# Changing a minibinder against a Spartinivicinus secretion chaperone

An arginine stands out at the edge of this binding site, just beyond a run of hydrophobic helical residues. The target is a type III secretion system chaperone from Spartinivicinus, and the binder is a 74-residue miniprotein. All structures and binding effects described here are computed predictions, not measurements.

Target sequence: MFTSELFDEKMEGLFAAIGGEYTPPLDDDEVEIILTLESGQAIRLSETENEQLEILASLGPVPNEPTSLVALLIANRNAEQQHPTSFFITPDAAEACAVLQLPLTASTDDVVDSFQRIVHSCNWYLKELLATSESQNTQSQSQIKV

Starting binder: SYTMEELPEEWNVALFPGDTVRAFKIISEKGNEYILFEYTEADGDVWYGLAYVKDGYIKADVSDSKDELLALVN

This is the structural model for those sequences.
Amino acid sequence: MFTSELFDEKMEGLFAAIGGEYTPPLDDDEVEIILTLESGQAIRLSETENEQLEILASLGPVPNEPTSLVALLIANRNAEQQHPTSFFITPDAAEACAVLQLPLTASTDDVVDSFQRIVHSCNWYLKELLATSESQNTQSQSQIKV
Amino acid sequence: SYTMEELPEEWNVALFPGDTVRAFKIISEKGNEYILFEYTEADGDVWYGLAYVKDGYIKADVSDSKDELLALVN
């Protein structure tokens, strides 16, 4: 499946706003765009089956189950109050992620704003959780199985 | 119906000064597992979280209503 014309239009607008150049993928099996931030974090941009733009950020490995779950609650609490960014943990990679979806019919300005918000959320997560987890190194028995 | 048991002290992870946390392991009648958190902010504001696995991912819902979260246990 190739990227849609609307997806390509929004990516052209986003890349222009962030100082890059968008080239649509040529391969019909790879419709995901990967951006690497200066921090080294990857942001994945794709179109969902429901005509949504999905912005997914990898936040890195989680330190321990109690700390990571409480951090997840706080991140989702803050997102609920300001913007519809959702945080979750991938069990296979033991990796925290943030995701935001918006309609592909949203304006380019809304796409840029949403991208900036998820980048801000990633920076907040790294700054607050990394500093806190280094001071609260605990080991616990796993309480949630996959 | 479900079972609920408070988790050991290591689960009382307060990420910010003055905040407190209590955590409870919940096992549904079907054997599904959840962790309910009671989060008390330094100013006394209390809210709740429910952590669980859905579609292979660990997710957490939050709410000011404990009963709203407990209704998700099945």

That arginine, target Arg77, initially forms salt bridges with binder Asp45 and Asp64. The binder's sheet covers target Leu69, Val70, Leu73 and Ile74, and its fifth strand pairs with the target backbone at Ile89. Each variant is compared with the parent sequence, the best design so far, and only improvements are carried forward.

## Glutamine in place of Glu33

Binder Glu33, on strand 3, grazes target Gln143, Ile144 and Lys145. How does glutamine compare?

Prediction: It probably underperforms the parent sequence. The same faint contacts remain, so the cost may come from losing a negative charge near Lys145.

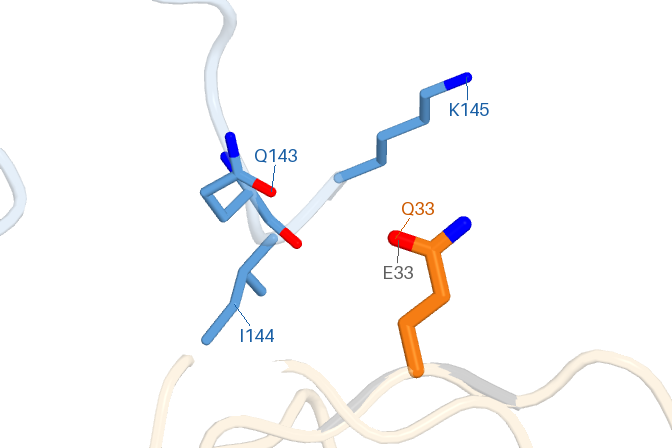
Glutamine in place of Glu33 near Gln143, Ile144 and Lys145, with the old side chain gray, the new one orange and target residues blue. Each close-up shows one of several predicted models, with close polar atoms joined by dashes; the text goes by what most predictions agree on, which may be fewer bonds.

## Valine in place of Gly49

Binder Gly49, on strand 4, makes slight contact with target Leu73. Is the valine variant worse at binding?

Prediction: Yes, far worse, and no reliable complex emerges. The sheet probably lies too close to the helix here to admit a branched side chain.

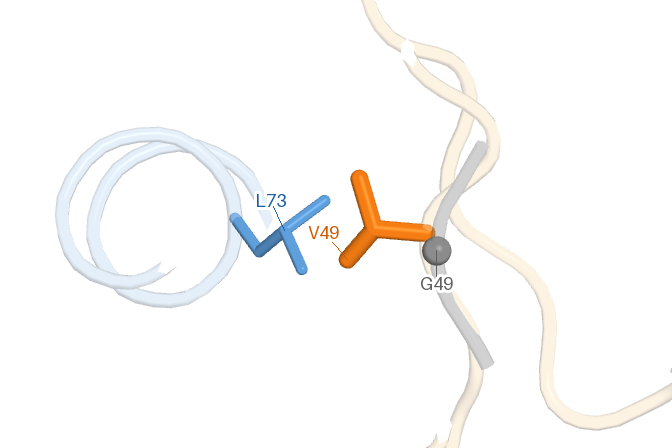
Valine in place of Gly49, overlaid on the parent's pose beside target Leu73.

## Phenylalanine in place of Tyr57

Binder Tyr57, on strand 5, rests against target Phe88 and Thr90. Would phenylalanine disrupt binding?

Prediction: No, binding looks undisturbed. The ring keeps both contacts and reaches Pro91, suggesting that the hydroxyl is dispensable.

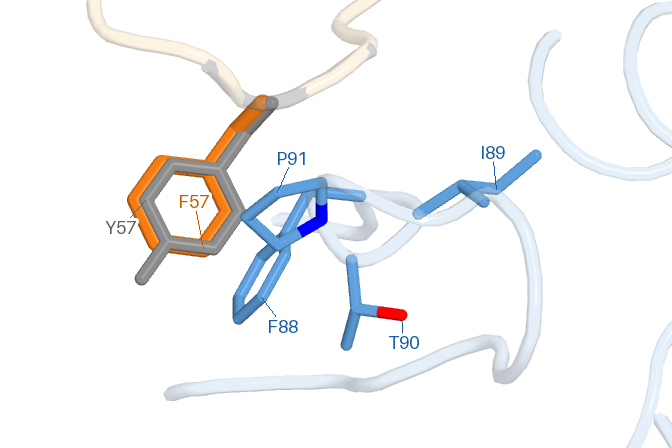
Phenylalanine in place of Tyr57, with target Phe88, Ile89, Thr90 and Pro91.

## Tyrosine in place of Lys59

Binder Lys59, also on strand 5, only brushes target Leu72 and Phe88. Is tyrosine likely to make the binder stickier?

Prediction: Yes, likely stickier. Tyr59 settles against Phe88, and binder Tyr57 gains contact with target Pro91. A broad ring probably covers Phe88 better than a flexible, charged chain can. Tyr59 joins the parent sequence.

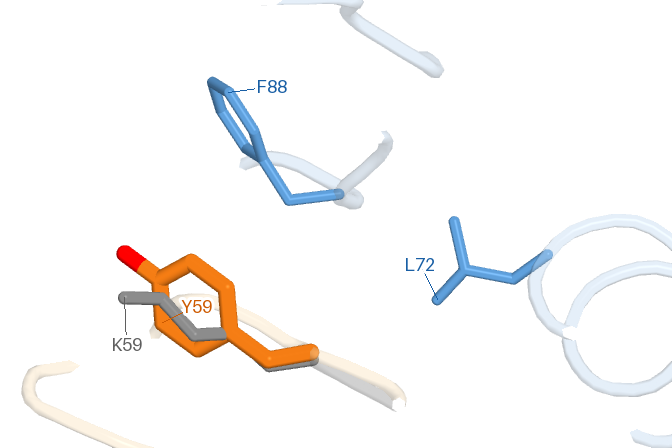
Tyrosine in place of Lys59, with target Leu72 and Phe88.

## Glutamate in place of Tyr59

Binder Tyr59 now lies against target Phe88. How does glutamate affect the binder?

Prediction: It probably underperforms the parent sequence by a wide margin. Glu59 merely skims Leu72 and Phe88, apparently giving up ring packing while bringing charge to a nonpolar patch.

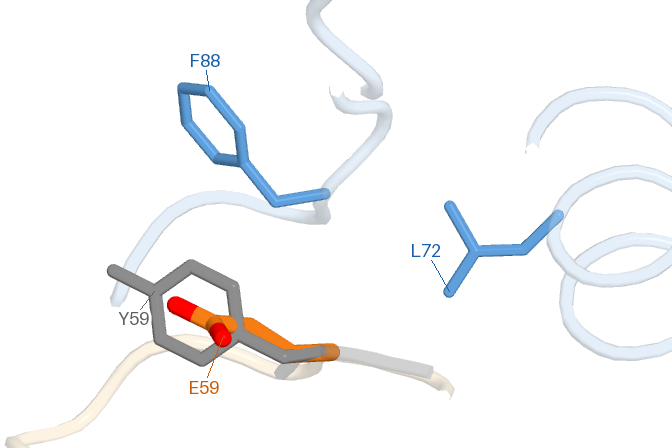
Glutamate in place of Tyr59, with target Leu72 and Phe88.

## Glycine in place of Leu15, histidine in place of Phe16, lysine in place of Gly56

All are binder loop positions. Leu15 contacts target Val70, Ala71 and Ile74, Phe16 contacts Ile74, and Gly56 grazes Thr90 and Pro91. Is this variant worse at binding?

Prediction: Yes, much worse. Gly15 retains only faint contacts, His16 finds no steady partner, and Lys56 just brushes Pro91. Losing leucine's hydrophobic cover is a plausible cause, but the changes cannot be separated.

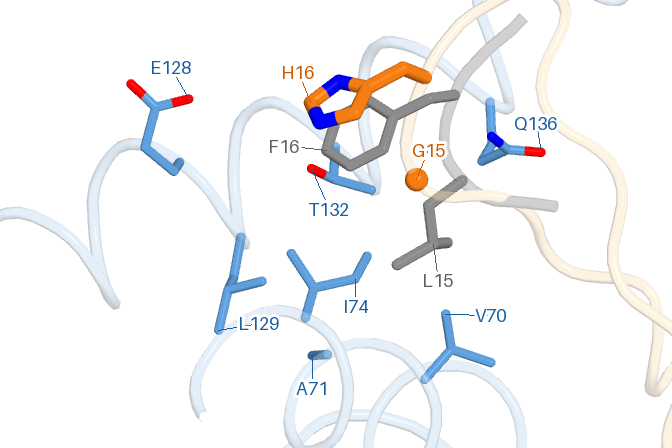
Glycine in place of Leu15 and histidine in place of Phe16, with target residues including Val70, Ala71, Ile74 and Glu128.

## Histidine in place of Phe16, tyrosine in place of Val21, arginine in place of Phe37

Binder Phe16 touches target Ile74, Val21 on strand 2 grazes Val70, and Phe37 on strand 3 covers Leu69, Val70 and Leu73. Would these changes disrupt binding?

Prediction: Yes, severely. His16 hydrogen-bonds to target Glu128 and Tyr21 meets Val70, but Arg37 and binder Ala51 both lose Leu69. Burying arginine among hydrophobic residues may be responsible, although it is not tested alone.

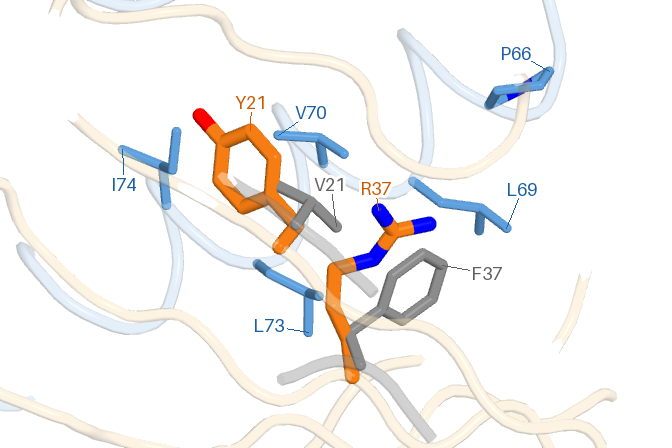
Arginine in place of Phe37 and tyrosine in place of Val21, with target Pro66, Leu69, Val70, Leu73 and Ile74.

## Valine in place of Leu50

Binder Leu50, on strand 4, has marginal contact with target Leu73. Is valine likely to make the binder stickier?

Prediction: No, likely unchanged. Val50 is equally marginal, probably because this side chain faces away from the target.

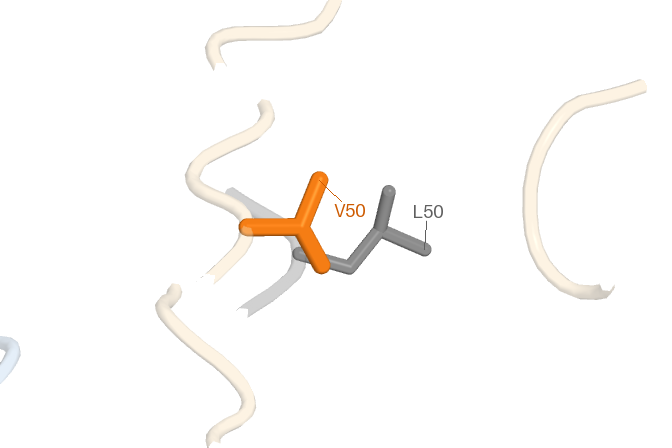
Valine in place of Leu50, with no target residue near enough to draw.

## Alanine in place of Val53

Binder Val53, on strand 4, has no lasting target contact in the current parent sequence. How does alanine compare?

Prediction: It probably matches the parent sequence. Ala53 also lacks a partner, so trimming the side chain appears to sacrifice little.

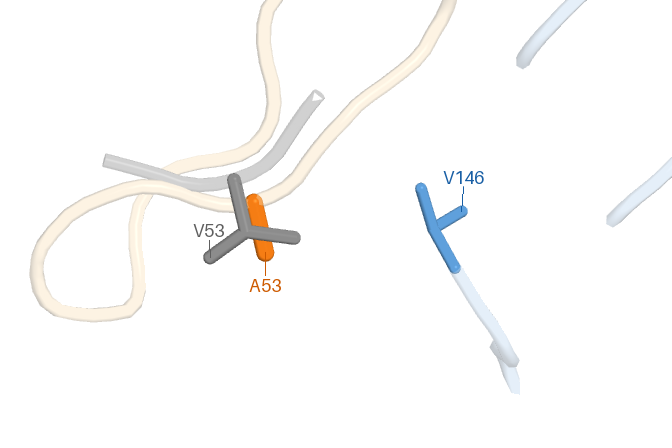
Alanine in place of Val53, with target Val146.

## Methionine in place of Val62

Binder Val62, on strand 5, sits against target Leu73, Asn76 and Arg77. Is the methionine variant worse at binding?

Prediction: No, it is about equivalent. Met62 meets the same residues, suggesting room for extra length but no reward for it.

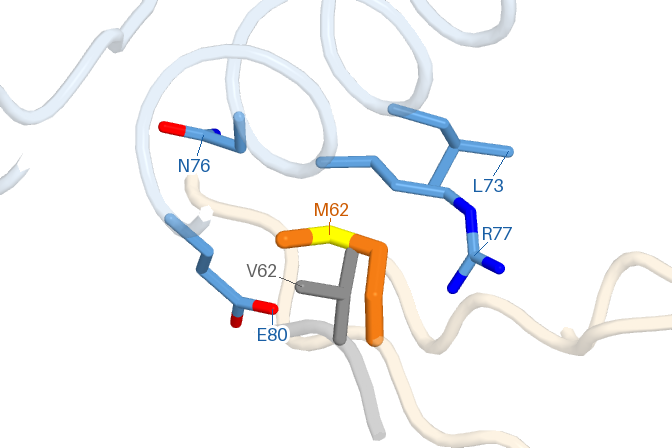
Methionine in place of Val62, with target Leu73, Asn76, Arg77 and Glu80.

## Aspartate in place of Glu41, valine in place of Ala51, alanine in place of Val53

Binder Ala51, on strand 4, touches target Leu69, while Glu41 and Val53 have no steady partners. Would these changes disrupt binding?

Prediction: No, they enhance it. Val51 keeps the Leu69 contact, and Asp41 and Ala53 stay clear of the target. Since Ala53 alone is neutral, fuller packing by Val51 is a reasonable but unproven explanation. All three changes enter the parent sequence.

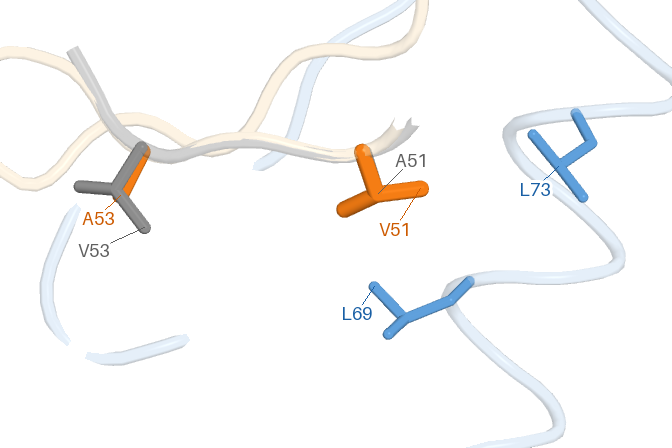
Valine in place of Ala51 and alanine in place of Val53, with target Leu69 and Leu73.

## Valine in place of Trp11, asparagine in place of Phe16, methionine in place of Tyr59

Binder Trp11, in a loop, lies against target Pro66 and Leu69, Phe16 against Ile74, and Tyr59 against Phe88. Is this variant likely to be stickier?

Prediction: No, likely far less sticky, with no dependable binding arrangement. Removing these rings together probably strips away too much packing, though no single change can be blamed.

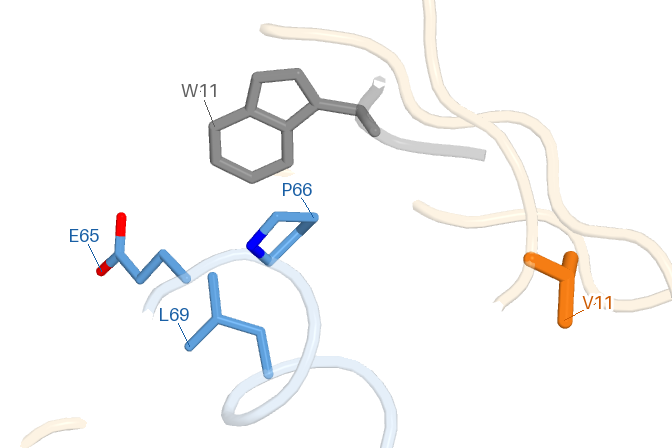
Valine in place of Trp11, overlaid on the parent's pose with target Glu65, Pro66 and Leu69.

## Valine in place of Tyr59

Binder Tyr59 covers target Phe88. How does valine alone affect the binder?

Prediction: It probably falls far short of the parent sequence, and its placement on the target is uncertain. Together with the lysine and glutamate results, this suggests that the position needs a ring's reach and flat surface, beyond simple hydrophobicity.

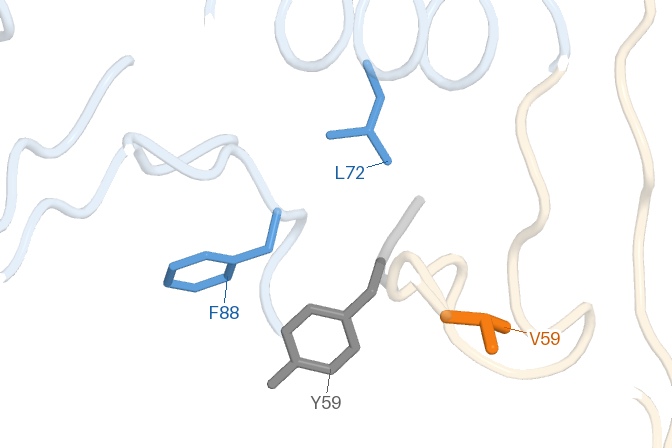
Valine in place of Tyr59, overlaid on the parent's pose with target Leu72 and Phe88.

## Leucine in place of Phe16, tyrosine in place of Phe37, asparagine in place of Asp64

Binder Phe16 touches target Ile74, Phe37 covers Leu69, Val70 and Leu73, and loop residue Asp64 forms a salt bridge with Arg77. Is this variant worse at binding?

Prediction: No, it is roughly equivalent. Leu16 contacts Ile74 and Leu129, Tyr37 keeps the old ring's partners, and Asn64 hydrogen-bonds to Arg77. Each change preserves much of the original role, though gains and losses could be cancelling.

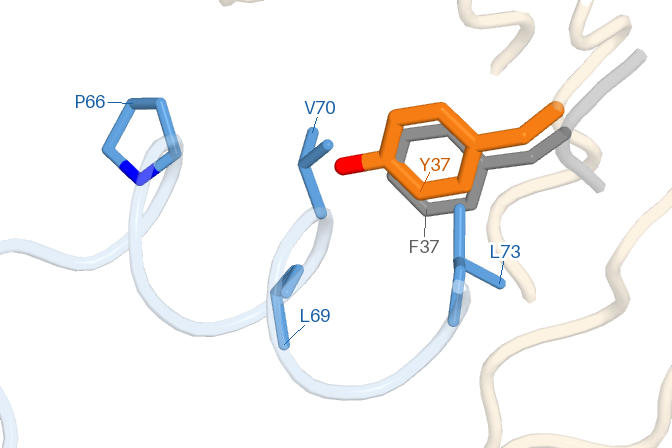
Tyrosine in place of Phe37, with target Pro66, Leu69, Val70 and Leu73.

## Aspartate in place of Glu10

Binder loop residue Glu10 only skims target Pro66. Would aspartate disrupt binding?

Prediction: No, binding looks undisturbed. Asp10 keeps the charge and the faint contact, so length seems unimportant at this fringe position.

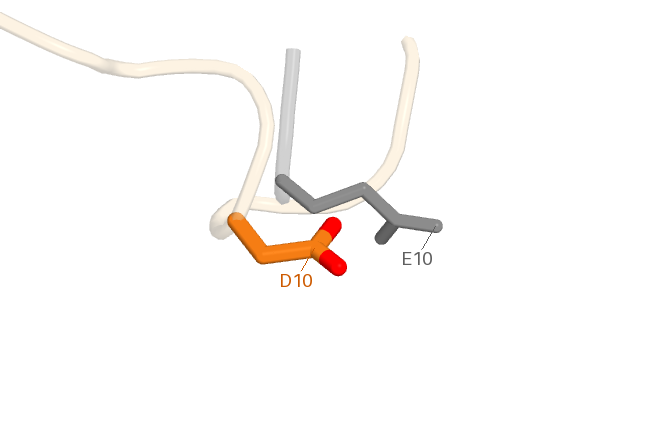
Aspartate in place of Glu10, with no target residue near enough to draw.

## Arginine in place of Phe16, tryptophan in place of Asp55, isoleucine in place of Tyr57

Binder Phe16 touches target Ile74, loop residue Asp55 grazes Pro91, and Tyr57 spans Phe88, Thr90 and Pro91. Is this variant likely to be stickier?

Prediction: No, likely much less sticky. Arg16 makes only glancing contacts, Trp55 finds no steady partner, and Ile57 loses Thr90. Binder Tyr59 also loses target Phe88. Weaker packing along this strand may contribute, but the cause is not isolated.

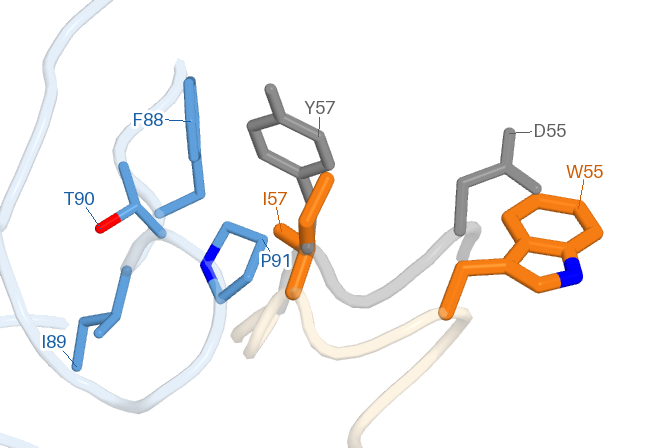
Isoleucine in place of Tyr57 and tryptophan in place of Asp55, with target Phe88, Ile89, Thr90 and Pro91.

## Valine in place of Ile35

Binder Ile35, on strand 3, now only brushes target Leu69. How does valine compare?

Prediction: It probably matches the parent sequence. The contact disappears, and presumably contributes little.

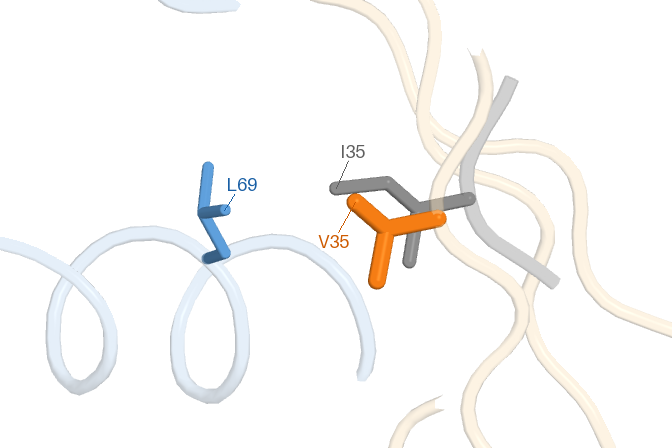
Valine in place of Ile35, with target Leu69.

## Valine in place of Ala60

Binder Ala60, on strand 5, touches target Leu72, and its backbone hydrogen-bonds to Asn76. Is the valine variant worse at binding?

Prediction: No, it is about equivalent. Val60 adds contact with Leu73 and a backbone hydrogen bond with Phe87. The contacts do not explain why no gain follows.

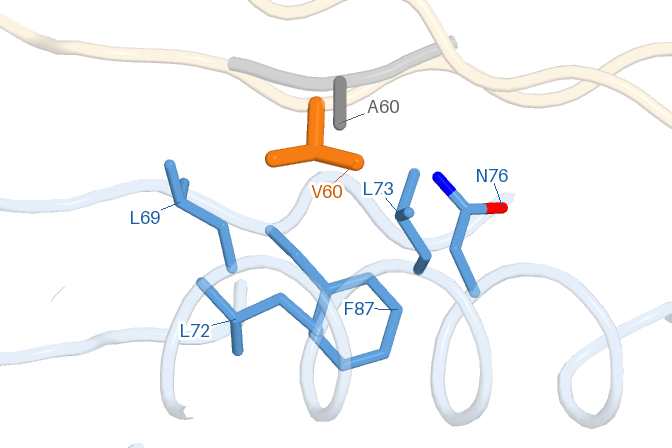
Valine in place of Ala60, with target Leu69, Leu72, Leu73, Asn76 and Phe87.

## Histidine in place of Phe16

Binder Phe16 rests on target Ile74. Would histidine alone disrupt binding?

Prediction: No, it enhances binding. His16 lies against target Glu128 and hydrogen-bonds to it, while binder Leu15 trades Ile74 for Glu128. A polar ring probably suits this acidic neighbor better than phenylalanine does. The earlier histidine variants may therefore suffer from their accompanying changes, though their parent sequence also differs. His16 is kept.

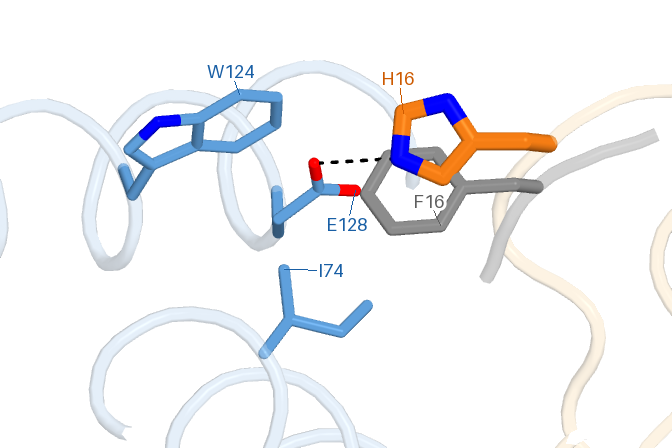
Histidine in place of Phe16, with target Ile74, Trp124 and Glu128.

## What this target wants from a binder

The best design overall carries His16, Asp41, Val51, Ala53 and Tyr59. It is predicted to bind far better than the starting binder, with a confidently modelled interface.

Final binder: SYTMEELPEEWNVALHPGDTVRAFKIISEKGNEYILFEYTDADGDVWYGLVYAKDGYIYADVSDSKDELLALVN

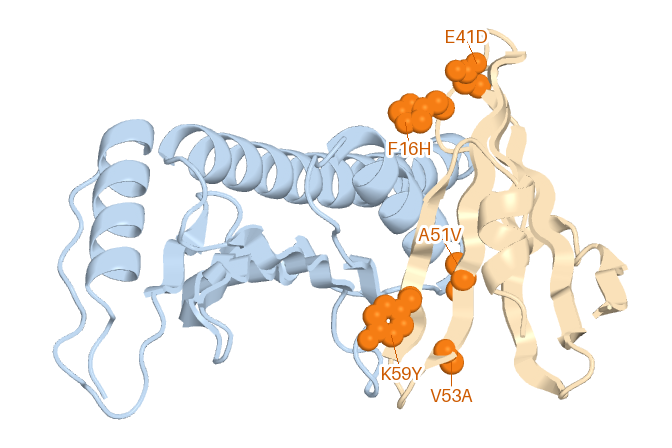
The final complex, with the target pale blue, the binder pale orange and side chains that differ from the start as orange spheres.

The predictions favor hydrophobic cover over target Leu69, Val70, Leu73 and Ile74, supplied by binder Trp11, Val13, Leu15, Phe37, Tyr39, Trp47, Val51 and Val62, with glycine leaving room at binder position 49. Beside target Phe88, they favor aromatic rings at binder positions 57 and 59, while Ile58 and Ala60 pair with the target backbone. At the edges, they favor histidine at binder position 16 for target Glu128, a polar partner such as Asp64 for target Arg77, and glutamate over glutamine at binder position 33.

They argue against a branched side chain at binder position 49 and against small or charged residues at 59. Less certainly, since the evidence comes from combined changes, they disfavor charge at binder position 37 and shrinking Trp11, Leu15 or Tyr57.